# Designing an antibody Fv against VapB50

The target is the putative antitoxin VapB50 from Gordonia, or possibly one domain of it.

Target sequence: MEQTVLPSGRGSDHAEHLQDLLRLLATPSALTLSDGSGGAELPDHLRRLLHAAVSNLADGTAVTITPHRTQLTTQEAADILGISRPTLIRLLTAGEIASTRPGRHRRIQLADVLAYQERIRDQRRSALIELSAAAEPPTAPDGFVRTR

Starting Fv: VH: DVQLQESGPSLVKPSQTLSLTCSVTGDYVDDNLWSWIRKFPGNRLEYMGFVDDDGKTNYNPSLKSRISITRDTSKNQYYLDLNSVTTEDTATYYCANDIDPYWGQGTLVTVSA VL: DIVLTQSPATLSVTPGNSVSLSCRASQSISNFLHWYQQKSHESPRLLIKYTTQSLSGIPSRFSGSGSGTDFTLSINSVETEDFGMYFCQQDRNDLPTFGGGTKLEIK

This is the structural model for those sequences.
């Protein structure tokens, strides 16, 4: 079930509590959650999850938690990427996203889908940097004309 | 190594159905996307459509009333049927596996009386 | 559907010079643009996939750039074997489409 958590209203006491939590979550140490009568150890991957969530909330940024299986079908991967299933299959066929084929159905790891998203985000950032440089007059022509 | 080979008639009369076969080796027609593409005189390429791994098809809207792409997994072949052809359908027809850069050698089909 | 406009339609060049071929999309296609070469009596040959990625065996004088709607194939120091047709293709959404092609010919 997808859930969105909004940052709460600003107050100095609220901000201090979030910063205290950030300090505790920032280091990989043995943490426990306690209700005063008992406690449970906080595994490192949950510590990292909580650190990311608290950090964003402290910055005034909403956090959305979307559960996914770590191994995906082609349709699930396409949905995450916001593309059609045929487009996703072409990406797999071209080797842009790693997949395995135990039996006749492709299996796609969530980590590989997220790695692809990061590569595309980096490519767009690099293109924006090139467009910014193109706003300055070029000193010499070359074989490439900046297009954006 | 994936290989694709088109086969079928090189001459078709107007109003008839153009039927082509693509034979695939090195991969399976119920895997990936398998497409038909044609090149007209004058060097224009047209993507006609594909069949996906689930057997679902997607066709060029300009052809949707005339085109059918089917497959036979036991023969590892897929097919193009283009109904009601005219001389404007004269072209070189290719079968292809999208992006995993395997194209057949192409077959010229001439539509004339 | 997404229209790809290639320019120029014909590009005459002396071997050894460098050229750039343009492909412009009617809407953003991110990096889902591919470049094909087709010489007389041959099947199209994929040169560049996903804007910048050269396929194995493609000479290094071929390179791709761009994003979104504007894309370029560059050929540094054109060789006589490079003359022929060049097509861009997109596969971002729906059915893939091709550009109208650029003919690269000897000047």
């Amino acid at each position: 079930m997808e859930q969105t958590v909004l940052p709460s209203g600003r107050g100095s006491d609220h901000a201090e509590h979030l910063q205290d939590l950030l300090r505790l979550l920032a280091t990989p140490s043995a943490l426990t959650l306690s209700d005063g009568s008992g406690g449970a150890e906080l595994p490192d991957h949950l510590r990292r999850l909580l650190h990311a969530a608290v950090s964003n909330l402290a910055d005034g940024t909403a956090v959305t938690i979307t559960p996914h299986r770590t191994q995906l079908t082609t349709q699930e991967a396409a949905d995450i990427l916001g593309i059609s299933r045929p487009t996703l299959i072409r990406l797999l066929t071209a080797g842009e996203i790693a997949s395995t084929r135990p039996g006749r159905h492709r299996r796609i790891q969530l980590a590989d889908v997220l790695a692809y998203q990061e590569r595309i985000r980096d490519q767009r950032r690099s293109a924006l940097i090139e467009l910014s440089a193109a706003a300055e007059p070029p000193t010499a022509p070359d074989g490439f004309v900046r297009t954006r | 190594d994936v290989q694709l080979q088109e086969s079928g008639p090189s001459l078709v009369k107007p109003s008839q159905t153009l039927s082509l076969t693509c034979s695939v080796t090195g991969d399976y027609v119920d895997d990936n996307l398998w497409s038909w593409i044609r090149k007209f005189p004058g060097n224009r390429l047209e993507y006609m459509g594909f069949v996906d791994d689930d057997g679902k098809t997607n066709y060029n809207p300009s052809l949707k009333s005339r085109i059918s792409i089917t497959r036979d997994t036991s023969k590892n072949q897929y097919y193009l049927d283009l109904n009601s052809v005219t001389t404007e359908d004269t072209a070189t027809y290719y079968c292809a596996n999208d992006i995993d850069p395997y194209w057949g050698q192409g077959t010229l089909v001439t539509v004339s009386a | 559907d997404i229209v790809l406009t290639q320019s120029p339609a014909t590009l005459s060049v002396t071997p050894g010079n460098s050229v750039s071929l343009s492909c412009r999309a009617s809407q953003s296609i991110s990096n889902f643009l591919h470049w094909y070469q087709q010489k007389s009596h041959e099947s199209p040959r994929l040169l560049i996939k996903y804007t910048t990625q050269s396929l194995s065996g493609i000479p290094s004088r071929f390179s791709g750039s761009g994003s979104g709607t504007d894309f370029t194939l560059s050929i540094n120091s054109v060789e006589t074997e490079d003359f022929g047709m060049y097509f861009c293709q997109q596969d971002r959404n729906d059915l893939p489409t091709f550009g109208g092609g650029t003919k690269l010919e000897i000047k």

The site centers on a helix running from R85 to A94, where arginines sit beside the nonpolar P86, I89 and L91. A loop carrying R101, R104 and R106 and a helix carrying Y116, I120 and Q123 lie nearby. Binder residues take the prefix H: (heavy) or L: (light), target residues take none, and numbering is sequential along each chain.

Nothing here is measured in a lab: every structure and effect is a computational prediction. Each variant is compared with the parent sequence, the best design up to that point. Mutations come in pairs, so individual explanations are inferences.

## H:I99V/L:N93H

H:I99 in CDR-H3 packs against R90 and A94, while L:N93 in CDR-L3 grazes T87. Introducing this pair is predicted to leave binding about the same, and the parent stays. H:V99 rests on T93 and A94, and L:H93 has no stable contact. A smaller branched hydrophobe apparently suffices at H:99.

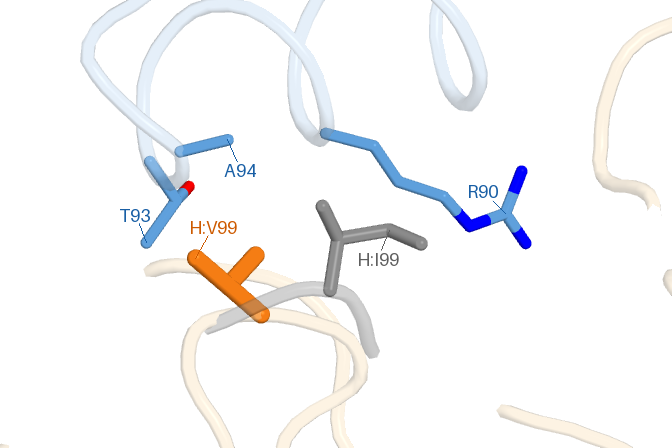
H:I99V near R90, T93 and A94, with the old side chain gray, the new one orange and target residues blue. The close-ups each come from a single predicted structure, whose polar contacts are dashed; only those that persist from model to model count as bonds in the text.

## L:S30T/L:Y50I

L:S30 in CDR-L1 brushes I120, and L:Y50 in CDR-L2 lies against L91, A94 and E96. In this variant, the modelled hold on the target is far weaker. No reliable pose emerges. Isoleucine may be unable to replace the tyrosine's broad face and polar tip.

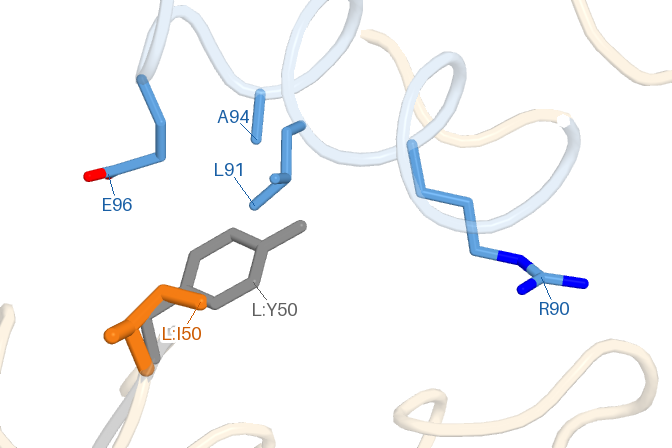
L:Y50I with R90, L91, A94 and E96.

## L:F32S/L:N93S

L:F32 in CDR-L1 covers T87 and L91, and L:N93 only skims T87. According to the prediction, this variant binds worse than the parent. L:S32 loses steady contact, L:S93 makes a backbone hydrogen bond with R90, and H:D27 gains a salt bridge to R101. These polar gains seem not to repay the lost aromatic packing.

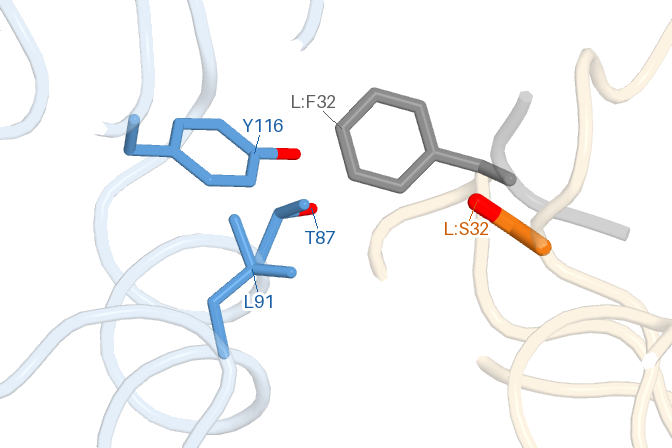
L:F32S with T87, L91 and Y116.

## L:N31Q/L:Y50H

L:N31 in CDR-L1 hydrogen-bonds to Q123, and L:Y50 spans L91, A94 and E96. Introducing these mutations is expected to lower binding. L:Q31 trades Q123 for a hydrogen bond to Y116 and packing on I120, and L:F32 picks up I83. L:H50 keeps L91 and E96 but misses A94, so the smaller ring may cover too little.

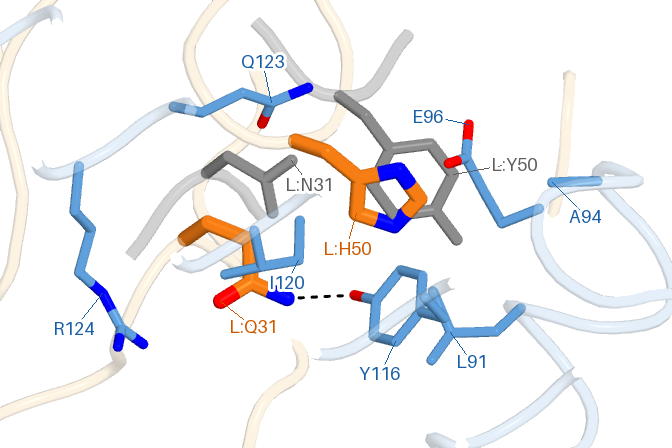
L:Y50H and L:N31Q with L91, A94, E96, Y116, I120, Q123 and R124.

## L:Y50H/L:D91P

L:Y50 sits over L91, A94 and E96. L:D91 in CDR-L3 packs on R90 and makes a backbone hydrogen bond with T87. This variant's predicted hold is much weaker, and the model finds no dependable pose. Proline removes an acid beside R90 and constrains the backbone, which could compound any cost of the histidine.

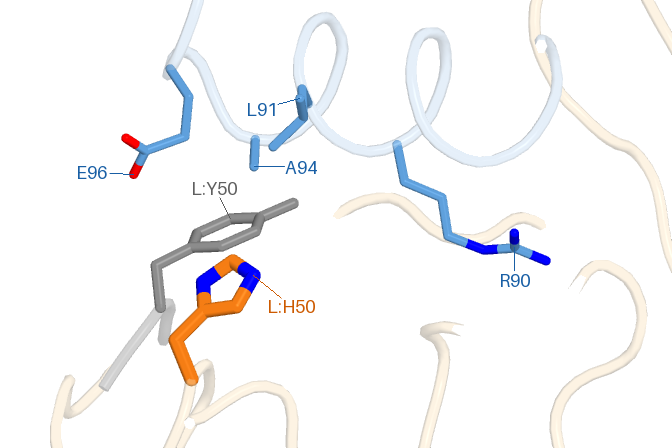
L:Y50H with R90, L91, A94 and E96.

## H:N32S/H:I99D

H:N32 in CDR-H1 hydrogen-bonds to T93 and R106, and H:I99 contacts R90 and A94. The prediction has this variant binding far worse than the parent, with its placement uncertain. Serine may be too short for those bonds, and aspartate puts a charge where nonpolar packing was.

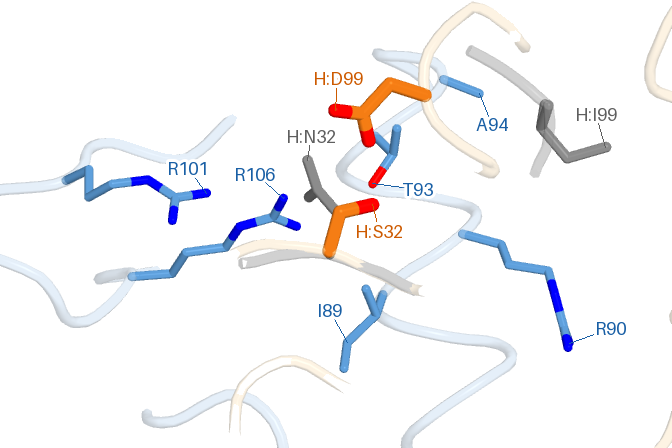
H:I99D and H:N32S laid onto the parent's pose, with I89, R90, T93, A94, R101 and R106.

## H:I99R/L:F32A

H:I99 packs against R90 and A94, and L:F32 against T87 and L91. Introducing this pair lowers predicted binding. The pose shifts, H:R99 rests on T93, and L:A32 makes no lasting contact. Repulsion from R90 may contribute, as may the loss of the L:32 ring.

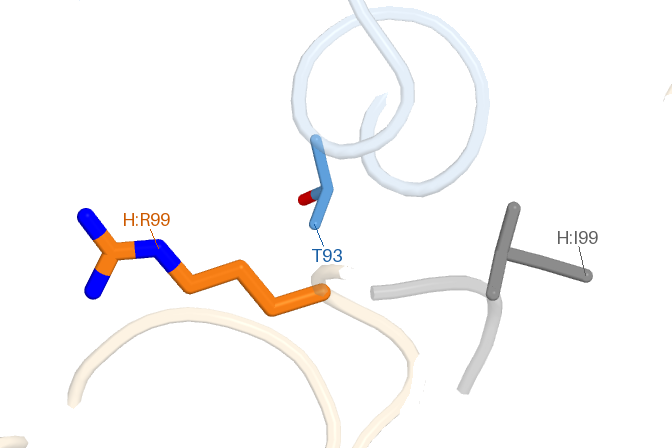
H:I99R near T93, with the parent laid onto the new pose.

## H:D31Y/H:D53N

H:D31 in CDR-H1 forms a salt bridge with R101, as H:D53 in CDR-H2 does with R85. In this variant, the computed hold is weaker. The binder shifts, H:Y31 packs and hydrogen-bonds with R101 and R106, and H:N53 hydrogen-bonds to R85. Neutral partners seem to serve these arginines less well than acids do.

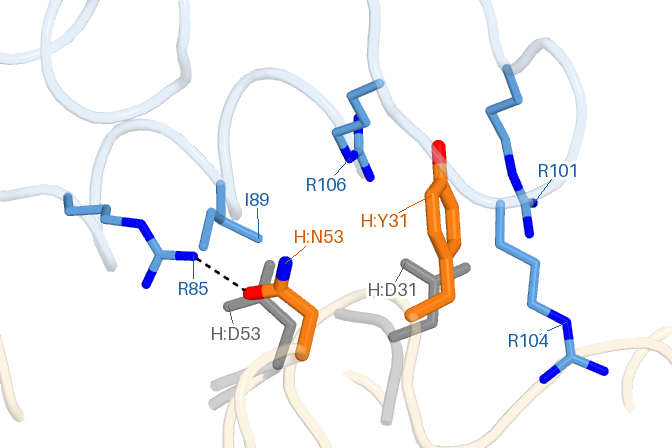
H:D31Y and H:D53N with R85, I89, R101, R104 and R106.

## H:D53W/L:N93L

H:D53 pairs with R85, while L:N93 makes slight contact with T87. According to the prediction, this variant binds much worse than the parent. No convincing complex forms. Tryptophan removes a charge and may crowd the acidic cluster around R85.

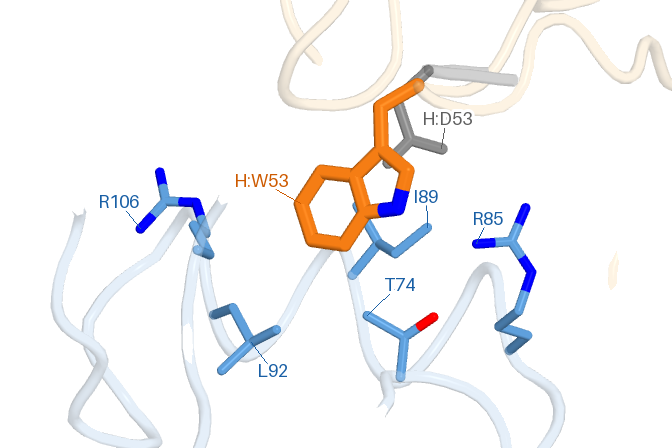
H:D53W with T74, R85, I89, L92 and R106.

## H:D53Q/L:R92W

H:D53 bridges to R85, and L:R92 in CDR-L3 makes a backbone hydrogen bond with T87. Introducing these mutations is predicted to reduce binding. H:Q53 hardly reaches R85, and L:W92 packs on I83 without the T87 bond. Again, a loss accompanies removal of the acid at H:53.

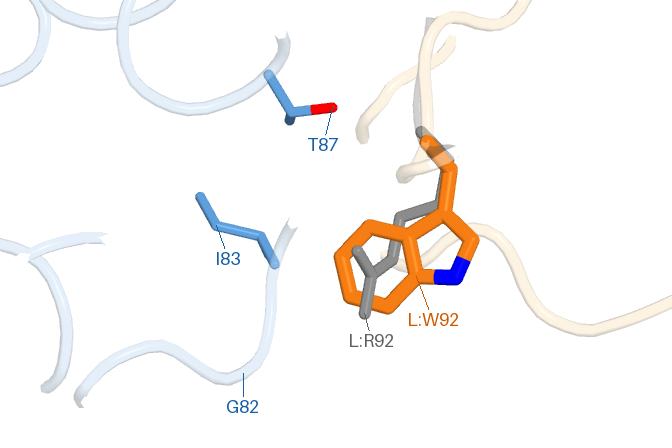
L:R92W with G82, I83 and T87.

## H:N32T/H:L33F

H:N32 bonds to T93 and R106, and H:L33 in CDR-H1 nestles against P86, I89 and R90. This variant's modelled hold is weaker. H:F33 keeps the same partners, while H:T32 merely packs on T93. The lost hydrogen bonds are a plausible cause, though the larger ring may also fit less well.

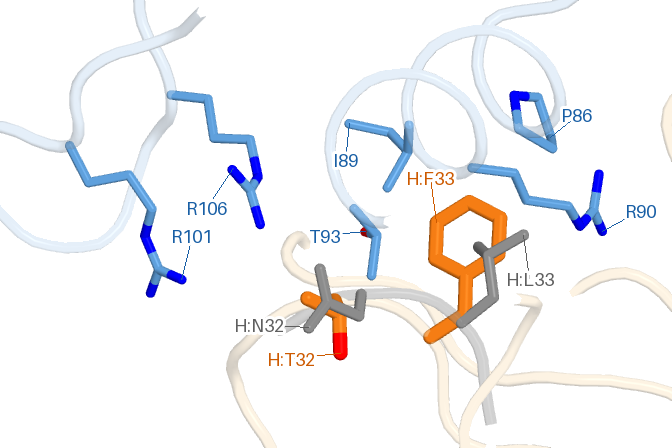
H:L33F and H:N32T with P86, I89, R90, T93, R101 and R106.

## H:D54W/L:Y50I

H:D54 in CDR-H2 forms a salt bridge with R85, and L:Y50 covers L91, A94 and E96. The prediction puts this variant's binding far below the parent's, without a trustworthy pose. Losing either the acid or the tyrosine could be responsible.

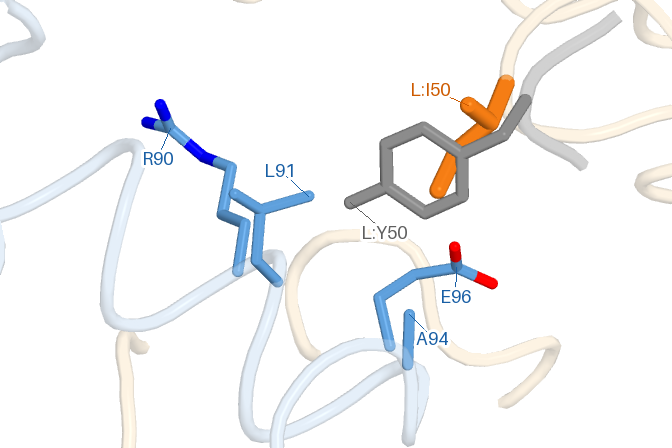
L:Y50I with R90, L91, A94 and E96.

## L:S30Q/L:Y50W

L:S30 lightly touches I120, and L:Y50 packs against L91, A94 and E96. Introducing this pair is expected to lower binding sharply. L:Q30 finds no steady partner, while L:W50 keeps the tyrosine's contacts. L:D91 gains a salt bridge to R90, but framework L:K49 loses its hydrogen bond to the A94 backbone. These changes do not readily explain so large a drop.

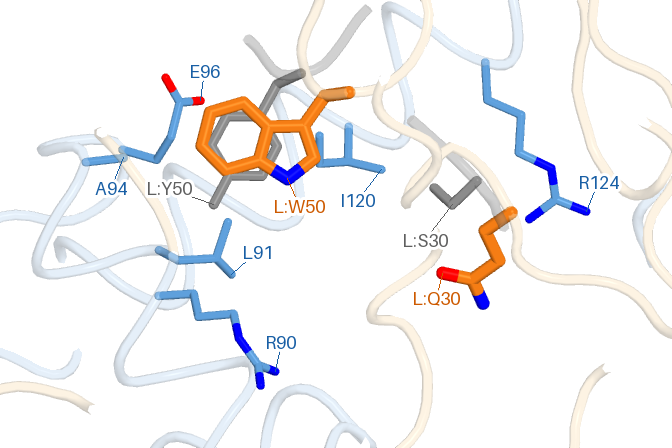
L:Y50W and L:S30Q with R90, L91, A94, E96, I120 and R124.

## H:F50I/L:S30G

H:F50 in CDR-H2 packs on P86, and L:S30 grazes I120. In this variant, the predicted hold is far weaker, and the model cannot place the binder with confidence. Aromatic rings pack well against proline, which isoleucine may fail to match. Glycine could also loosen CDR-L1.

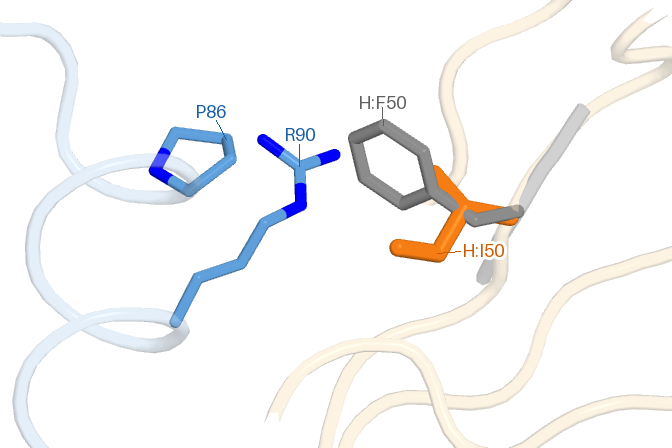
H:F50I laid onto the parent's pose, with P86 and R90.

## H:N58Y/L:R92L

H:N58 in CDR-H2 has no stable target contact, and L:R92 makes a backbone hydrogen bond with T87. According to the prediction, this variant binds better, and it becomes the parent sequence. H:Y58 packs on P86, and L:L92 keeps the T87 bond. The gain could come from the extra ring against proline, from less positive charge facing an arginine-rich site, or both.

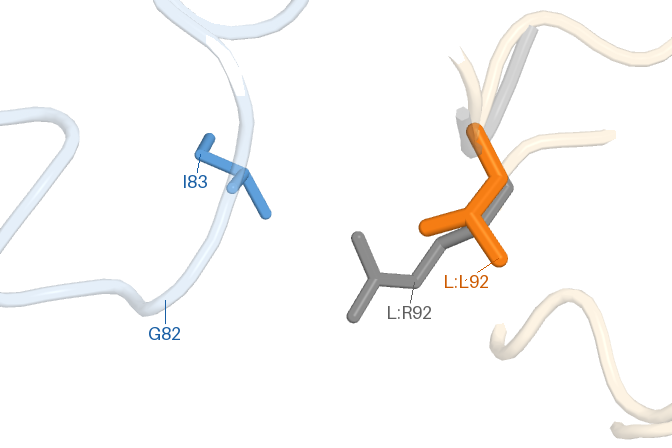
L:R92L with G82 and I83.

## H:D98T/L:D94T

In the new parent, H:D98 in CDR-H3 packs and forms a salt bridge with R90. L:D94 in CDR-L3 hydrogen-bonds to S84 and makes a backbone hydrogen bond with R90. Introducing this pair is predicted to raise binding, and both mutations are kept.

L:T94 preserves those bonds and adds packing on P86, plausibly through its methyl group. H:T98 has no steady contact and H:N32 loses its bond to R106, but L:D91 now forms a salt bridge with R90. That handover may explain why these acids can be spared.

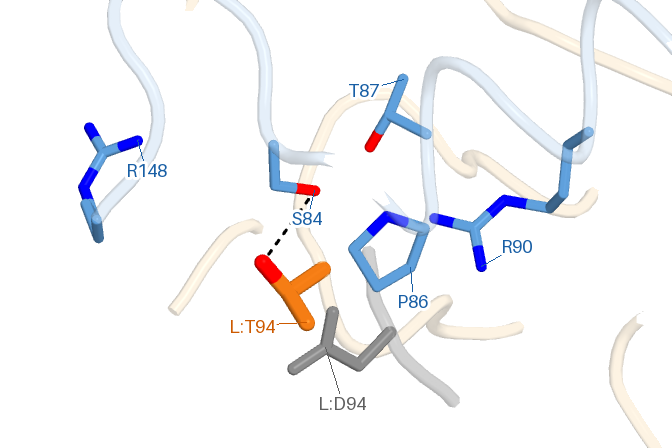
L:D94T with S84, P86, T87, R90 and R148.

## H:N58Y/H:D98T/L:R92L/L:D94T

The best design overall carries these four mutations. It is predicted to bind far better than the starting Fv, although the modelled interface is only moderately confident.

Final Fv: VH: DVQLQESGPSLVKPSQTLSLTCSVTGDYVDDNLWSWIRKFPGNRLEYMGFVDDDGKTYYNPSLKSRISITRDTSKNQYYLDLNSVTTEDTATYYCANTIDPYWGQGTLVTVSA VL: DIVLTQSPATLSVTPGNSVSLSCRASQSISNFLHWYQQKSHESPRLLIKYTTQSLSGIPSRFSGSGSGTDFTLSINSVETEDFGMYFCQQDLNTLPTFGGGTKLEIK

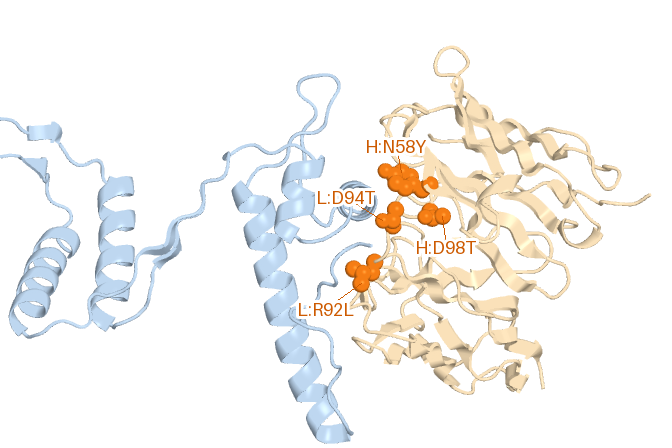
The final complex, with the target pale blue, the binder pale orange and side chains that differ from the start as orange spheres.

## What VapB50 wants from a binder

The predictions favor nonpolar packing along the central helix. H:L33, H:F50, H:Y58 and L:T94 surround P86, and both improvements add contact there. L:F32 and L:Y50 supply rings against L91, and a branched hydrophobe, isoleucine or valine, suits H:99 beside A94.

They also favor well-placed acids: H:D52, H:D53 and H:D54 at R85, H:D30 at R104, H:D31 at R101 and R106, and L:D91 at R90. Not every acid is needed, since threonines do better at H:98 and L:94 when introduced together. Hydrogen bonds from H:N32 to T93, L:N31 to Q123 and the CDR-L3 backbone to T87 and R90 complete the fit.

The changes to avoid, judging from paired mutations only, are replacing L:Y50 or H:D53, shrinking L:F32 or H:F50, shortening H:N32, and putting charge at H:99 or proline at L:91. Every variant altering L:S30 also fares far worse in the predictions, though each removes a contacting tyrosine or phenylalanine as well.